The target is a lipocalin-like domain-containing protein from Duganella.

Target sequence: MRQLKLLLPWLLCATAGHASACAINEQDLLQSWSRSKGGDFEEFKLAREGGVRSFSSFLDHRLEMTGSWTFTKCLLHVANGSNAKLSVDYKVVSLDKGVLTLQDRDSGETSVYKRLR

Starting nanobody, numbered sequentially along the chain: QVQLQESGGGLVQPGGSLRLSCAASGFSIRFLNMGWFRQAPGKEREFVAASIRRGGSTNYADSVKGRFTISTDNAKNTVYLQMNSLNSGDTAVYYCAALDRKSRNVGSPESVAYWGQGTQVTVSS

Backbone model:
């Protein structure tokens, strides 16, 4: 087993994972996400089929918008229509045990979502 | 396609009231600062009101404070401008605007990412 290859490899793996890349896999974002805020129920879905990345958002179970998204180096970009000046940029702060934390890069506001399923 | 469509303009007597509506399609207003601008004949387009996404605050031009109220209904993807105590100086084409998410100056036309088509408001003397 590789575990007796020395304690250094374990420490290096931990530090390398911390230092070099976003620890969040795009695959793990491919869910429906929800939160309740101020009496509203917010939901959005990130999907990828055939290389197409689609975003759908819902407010109180009604479709609010559809768009596209990209994810690179923990930055989630959501196209809000065809005008780039309306697009939303999030930092994916954490994703753990079905809890997704996003920070709006323009306002600095943090939002916490739970996996819907 | 991105679209902003204003409605509710028309002819009104001084002291009267109007409510303008702006229906958005092809994007969600919930993620944006939204605003109203106006342009009187022979003048440049000027700021009227803005709804600030963060904190829910509102900003108004001095000439309309206390008389106009901007509001949003995110479920209907619609922005409103309630205009009370209208006078002849309020005669203009009123434009709904989606503001650039990167802009810090909501009162400038240069901060606008997308303009509506406009609706005429005429206050008859």
């Amino acid at each position: 087993m590789r575990q007796l290859k020395l304690l250094l490899p374990w420490l290096l793996c931990a530090t390398a994972g911390h230092a070099s890349a976003c620890a969040i896999n795009e695959q793990d974002l491919l869910q429906s996400w929800s939160r309740s805020k101020g009496g509203d129920f917010e939901e959005f879905k990130l999907a990828r089929e055939g290389g197409v990345r689609s975003f759908s958002s819902f407010l109180d179970h009604r479709l609010e918008m559809t768009g596209s998204w990209t994810f690179t180096k923990c930055l989630l970009h959501v196209a809000n229509g065809s005008n780039a000046k309306l697009s939303v940029d999030y930092k994916v702060v954490s994703l753990d045990k079905g809890v997704l934390t996003l920070q709006d890069r323009d306002s600095g506001e943090t939002s916490v979502y739970k996996r819907l399923r | 396609q991105v679209q902003l469509q204003e409605s509710g303009g028309g002819l009104v007597q001084p002291g009267g009231s109007l409510r303008l509506s702006c229906a958005a399609s092809g994007f969600s207003i919930r993620f944006l600062n939204m605003g109203w601008f106006r342009q009187a004949p022979g003048k440049e387009r000027e700021f009227v009101a803005a709804s600030i996404r963060r904190g829910g605050s509102t900003n108004y031009a001095d000439s309309v404070k206390g008389r106009f109220t901007i509001s949003t209904d995110n479920a209907k993807n619609t922005v409103y401008l309630q205009m009370n105590s209208l006078n002849s100086g309020d005669t203009a084409v009123y434009y709904c605007a989606a503001l650039d998410r990167k802009s810090r100056n909501v009162g400038s036309p240069e901060s606008v990412a997308y303009w509506g088509q406009g609706t005429q408001v005429t206050v008859s003397s």

All structures and binding effects here are computed estimates, and it would take experiments to confirm them.

The first variant combines R53H and R54A in CDR2 with R101V in CDR3. In the starting design, R53 forms salt bridges with the target's D104 and E109, and R54 hydrogen-bonds to the backbone of target S107. R101 pairs with target D104 and D106, lies against V88, and hydrogen-bonds to the backbone of K85 and S87.

This variant comes out far behind the start in the prediction. H53 hydrogen-bonds to D104, A54 rests against it, and V101 keeps the backbone bond to K85, but these positions lose their salt bridges. The binder's K102 also lets go of target D106. Stripping positive charge from beside an acidic patch is the likely cost, though it cannot be assigned to any one mutation.

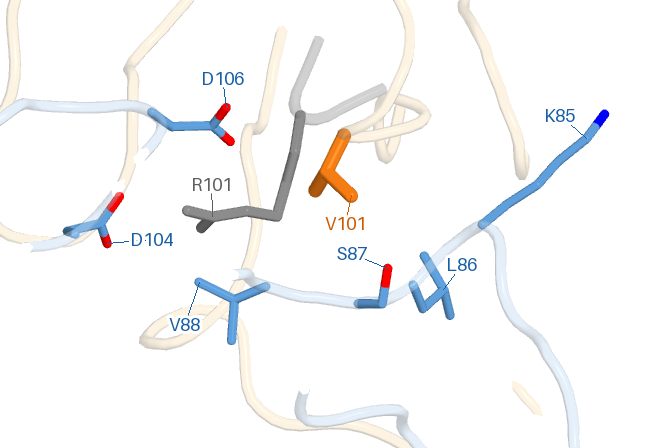
R101V near target K85, S87, V88, D104 and D106, with the old side chain in gray, the new one in orange and target residues in blue. Each close-up shows one of several predicted models, with close polar atoms joined by dashes; the text follows the consensus of the predictions, so the two can differ.

Next comes K102R in CDR3, again on the starting design. The lysine forms salt bridges with target D89 and D106.

The prediction puts the variant behind. R102 finds no lasting contact, and the neighboring R101 no longer packs against D106. The charge is unchanged, so shape probably matters: arginine's broad, flat tip may not fit where lysine's compact amine does.

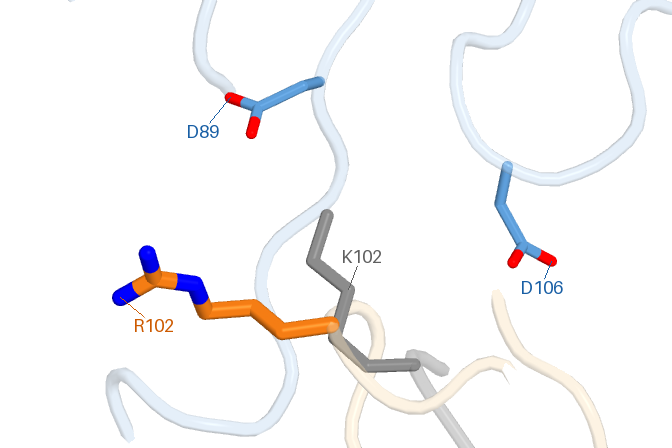
K102R with target D89 and D106.

G26F, F31V and L32V change CDR1 together. G26 only grazes target N80 and G81, F31 rests on target V88, and L32 sits against target L86.

The combination comes out ahead in the prediction and becomes the best design so far. F26 hydrogen-bonds to N80 through its backbone, V32 stays on L86, and V31 just brushes V88 and Y90. Elsewhere, R53 loses its salt bridge to target E109. Smaller hydrophobic residues may let the loop settle better, and replacing glycine may stiffen it, but the individual contributions are unknown.

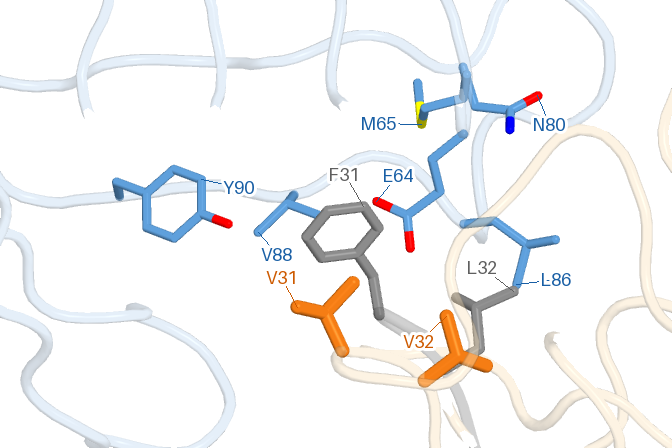
F31V and L32V among target E64, M65, N80, L86, V88 and Y90.

On this new background, R53Y replaces a CDR2 arginine that now has no consistent contact with the target.

The variant falls far behind in the prediction, and the model cannot place it reliably. Direct contacts do not explain this. The arginine may offer longer-range attraction to the acidic patch, or tyrosine may disturb the loop. A residue that looks idle is not necessarily free to change.

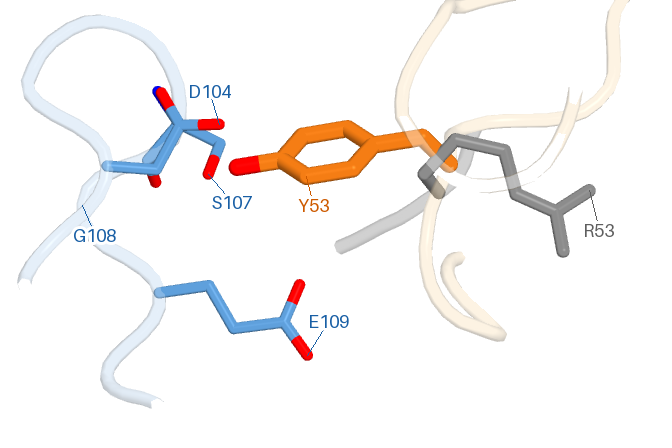
R53Y, overlaid on the earlier design's pose, near target D104, S107, G108 and E109.

A113L enlarges a CDR3 alanine that nestles against target K85 and L86 and hydrogen-bonds through its backbone to N83.

In the prediction it comes out about level with the best design so far, and it is not kept. Leucine still touches K85 and L86, and R53 regains target E109. However, the bond to N83 disappears, and the binder's V32, D100 and R101 each give up some packing. The extra bulk seems to trade contacts without improving the overall fit.

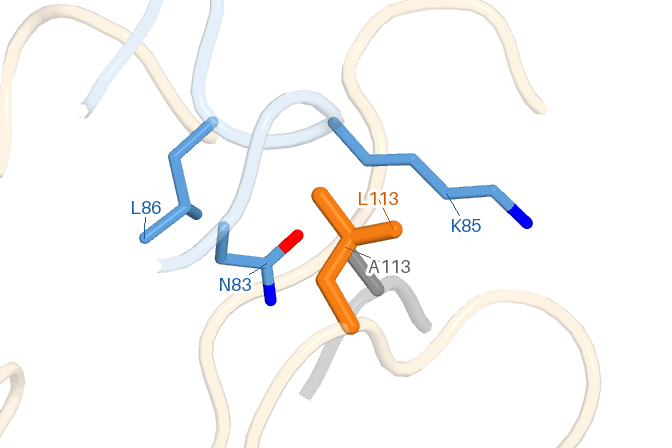
A113L beside target N83, K85 and L86.

S28N alters a CDR1 serine that sits against target E64 and hydrogen-bonds to it.

This small change lands far behind in the prediction. N28 makes the same kinds of contact with E64, so the contacts alone give no explanation. Perhaps the longer amide reaches the glutamate only with poorer geometry.

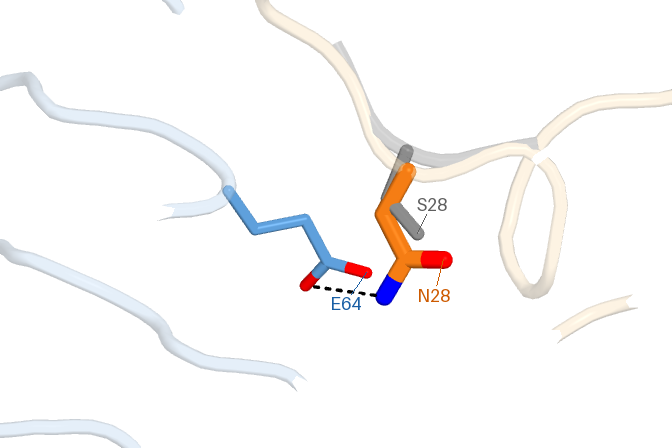
S28N next to target E64.

S28A instead removes the hydroxyl from the same serine, the natural hydrogen-bond donor for E64.

Alanine also comes out far behind in the prediction, with no dependable binding arrangement. Taken with asparagine, this suggests that the position needs both small size and a hydrogen-bonding group. Serine supplies both.

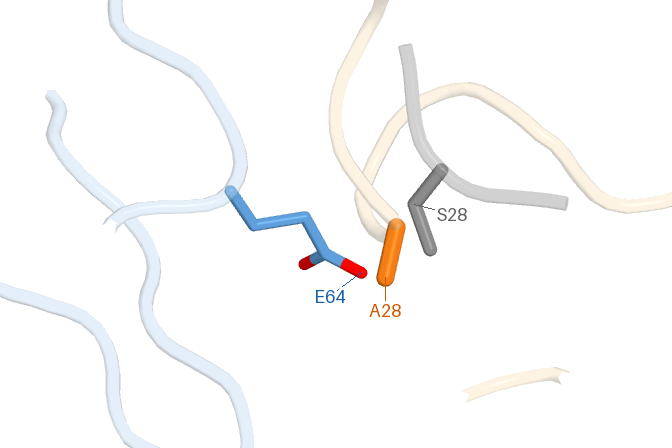
S28A, overlaid on the earlier design's pose, with target E64.

A113D puts a negative charge on the CDR3 alanine that contacts target N83, K85 and L86.

The prediction leaves it far behind the best design so far, and its placement on the target is uncertain. Although K85 might seem a good partner, a carboxylate pressed against L86 would probably shed water with too little in return. That would fit the tolerance of nonpolar alanine and leucine here.

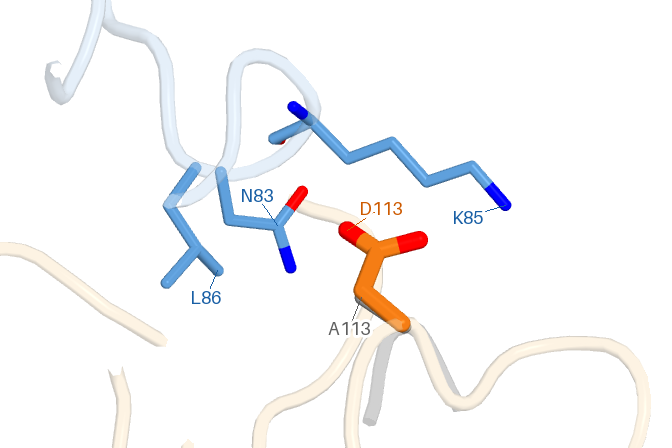
A113D with target N83, K85 and L86.

In CDR2, R54I replaces the arginine that lies along target S107 and G108 and hydrogen-bonds to the S107 backbone.

The result is far behind in the prediction, without a trustworthy model of the complex. Isoleucine lacks arginine's reach, charge and side-chain donors, any of which could matter beside this polar loop. The earlier variant containing R54A points the same way, though it had other mutations.

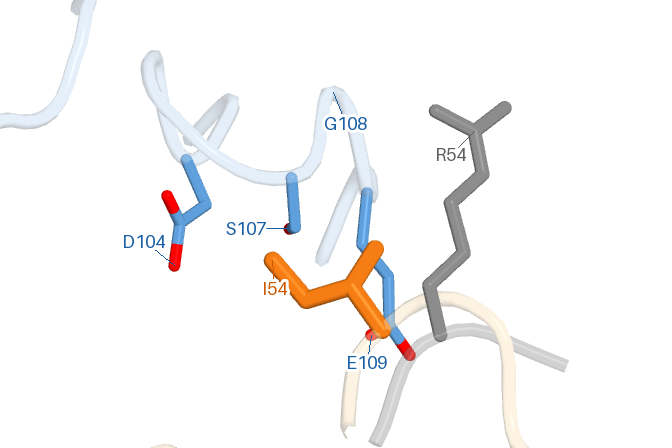
R54I, overlaid on the earlier design's pose, near target D104, S107, G108 and E109.

Another variant joins R30S in CDR1 with S103V and A113L in CDR3. R30 forms salt bridges with target E42 and E64 and leans on L59. S103 has no regular partner, while A113 contacts target N83, K85 and L86.

Together they come out behind in the prediction. The binder shifts, leaving S30 only skimming target D104 and E109, V103 still unengaged, and L113 on K85. Some new contacts form, but R54 loses its bond to target S107. Since A113L alone is about neutral, losing the R30 salt bridges is a plausible cause, although S103V or the combination could contribute.

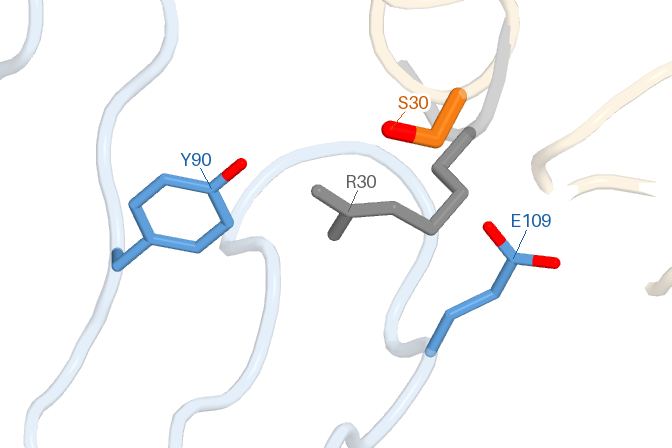
R30S near target Y90 and E109, with the old binder overlaid on the new pose.

F26L and S28D in CDR1 are then tried with A98Y in CDR3. F26 makes its backbone bond to target N80, S28 bonds to target E64, and A98 touches target L86.

The prediction places this set far behind and settles on no convincing pose. Aspartate would face the like charge of E64, and tyrosine may crowd L86. Either could hurt, and the effect of F26L cannot be separated.

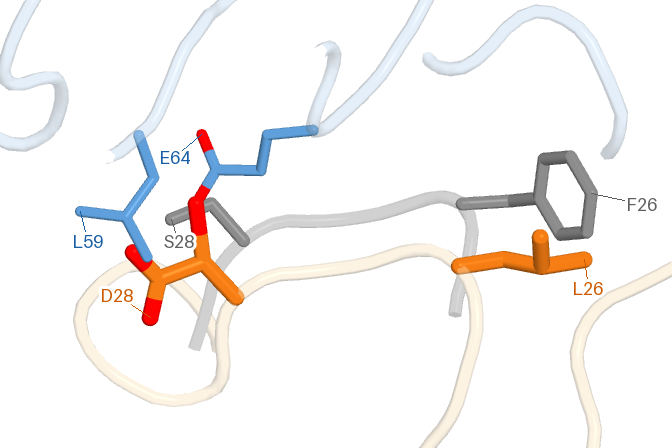
F26L and S28D, with target L59 and E64.

F26G and V31F restore starting residues in CDR1, accompanied by S28N. Beforehand, F26 and S28 bond to target N80 and E64 respectively, and V31 lightly touches target V88 and Y90.

This variant, too, ends up far behind in the prediction. G26 keeps the bond to N80, showing that it does not require phenylalanine. N28 still meets E64, and F31 only brushes target E42, Y90 and Y113. S28N causes a large drop by itself, so little can be concluded about the reversions.

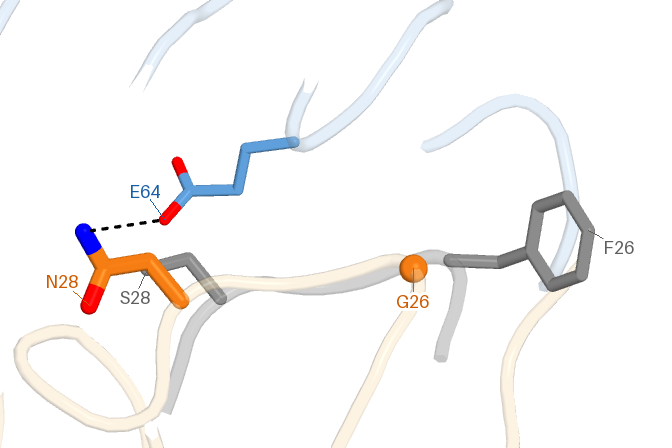
F26G and S28N, with target E64.

S28I in CDR1 is combined with L99Q and D100I in CDR3. S28 bonds to target E64, L99 makes glancing contact with target L86, and D100 rests against target K85.

Here the prediction is far behind the best design so far, with no clear placement of the binder. Isoleucine at 28 is bulky and offers E64 no side-chain hydrogen bond, consistent with the other substitutions there. The CDR3 mutations may add to the loss.

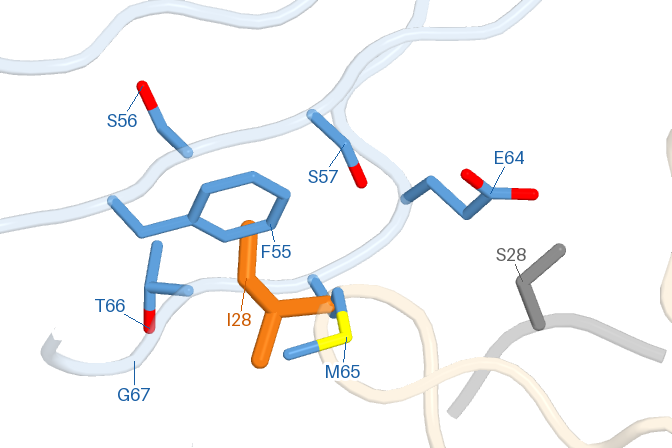
S28I, overlaid on the earlier design's pose, near target F55, S57, E64 and M65.

Y114Q changes a tyrosine at the end of CDR3 that scarcely reaches target N83.

Glutamine comes out ahead in the prediction and is carried forward into the new best design so far. Q114 hydrogen-bonds to N83. Its flexible amide can both donate and accept hydrogen bonds, which probably suits the asparagine better than a rigid ring does.

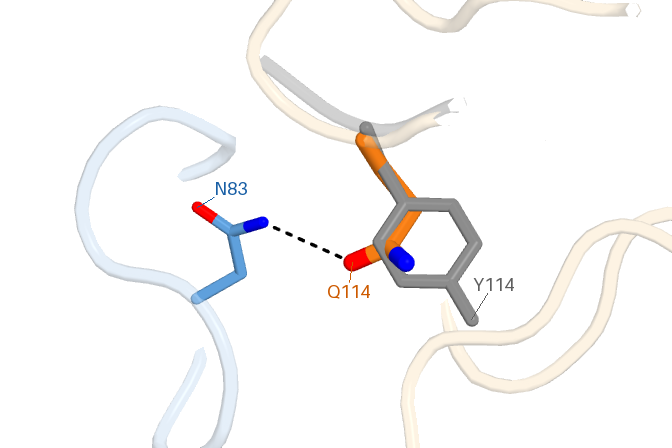
Y114Q beside target N83.

A98M, L99I and D100W rework the start of CDR3. In the best design so far, A98 and L99 just graze target L86, and D100 lies against target K85.

The variant comes out far behind in the prediction. The binder moves, and none of the new residues holds a contact. V32 also leaves target L86, while V2 and R101 lose their bonds to target S82 and S87. The added bulk may reshape the loop or push it away, though no single mutation can be blamed.

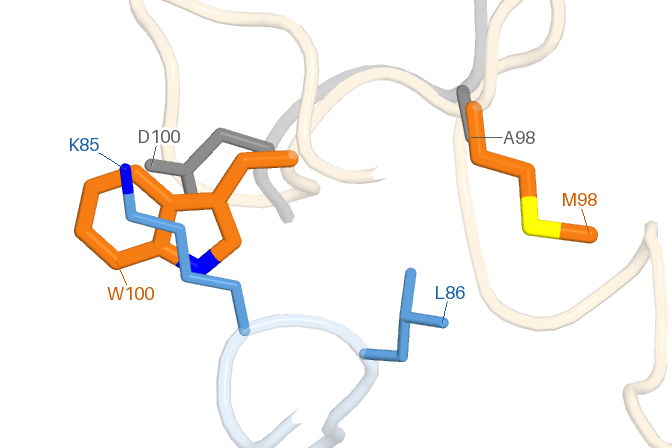
D100W and A98M near target K85 and L86.

The best design overall carries G26F, F31V, L32V and Y114Q. It comes out far ahead of the start in the prediction, with moderate confidence in the modelled interface.

Final sequence: QVQLQESGGGLVQPGGSLRLSCAASFFSIRVVNMGWFRQAPGKEREFVAASIRRGGSTNYADSVKGRFTISTDNAKNTVYLQMNSLNSGDTAVYYCAALDRKSRNVGSPESVAQWGQGTQVTVSS

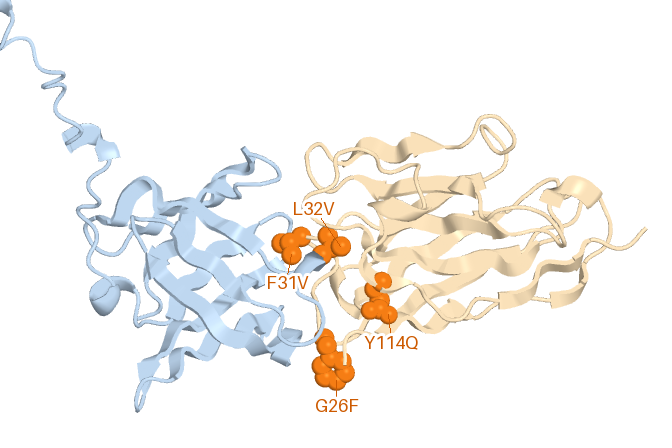
The final complex, with the target in pale blue, the binder in pale orange and side chains that differ from the start as orange spheres.

For this target, the predictions favor a binder that meets acidic residues with well-fitted positive side chains: R30 for target E42 and E64, R101 for D104 and D106, and lysine specifically at 102 for D89 and D106. They also favor keeping the CDR2 arginines, both R54 on the target's S107 backbone and R53 despite its lack of firm contact. Target E64 is best served by serine at binder position 28, and target N83 by glutamine at 114.

Around target L86 and V88, the favored surface is nonpolar and mostly compact, with binder V31, V32 and A113 alongside V2 and F27. The predictions argue against replacing S28, removing the basic residues, putting a negative charge at 113, or loading positions 98 to 100 with bulky side chains.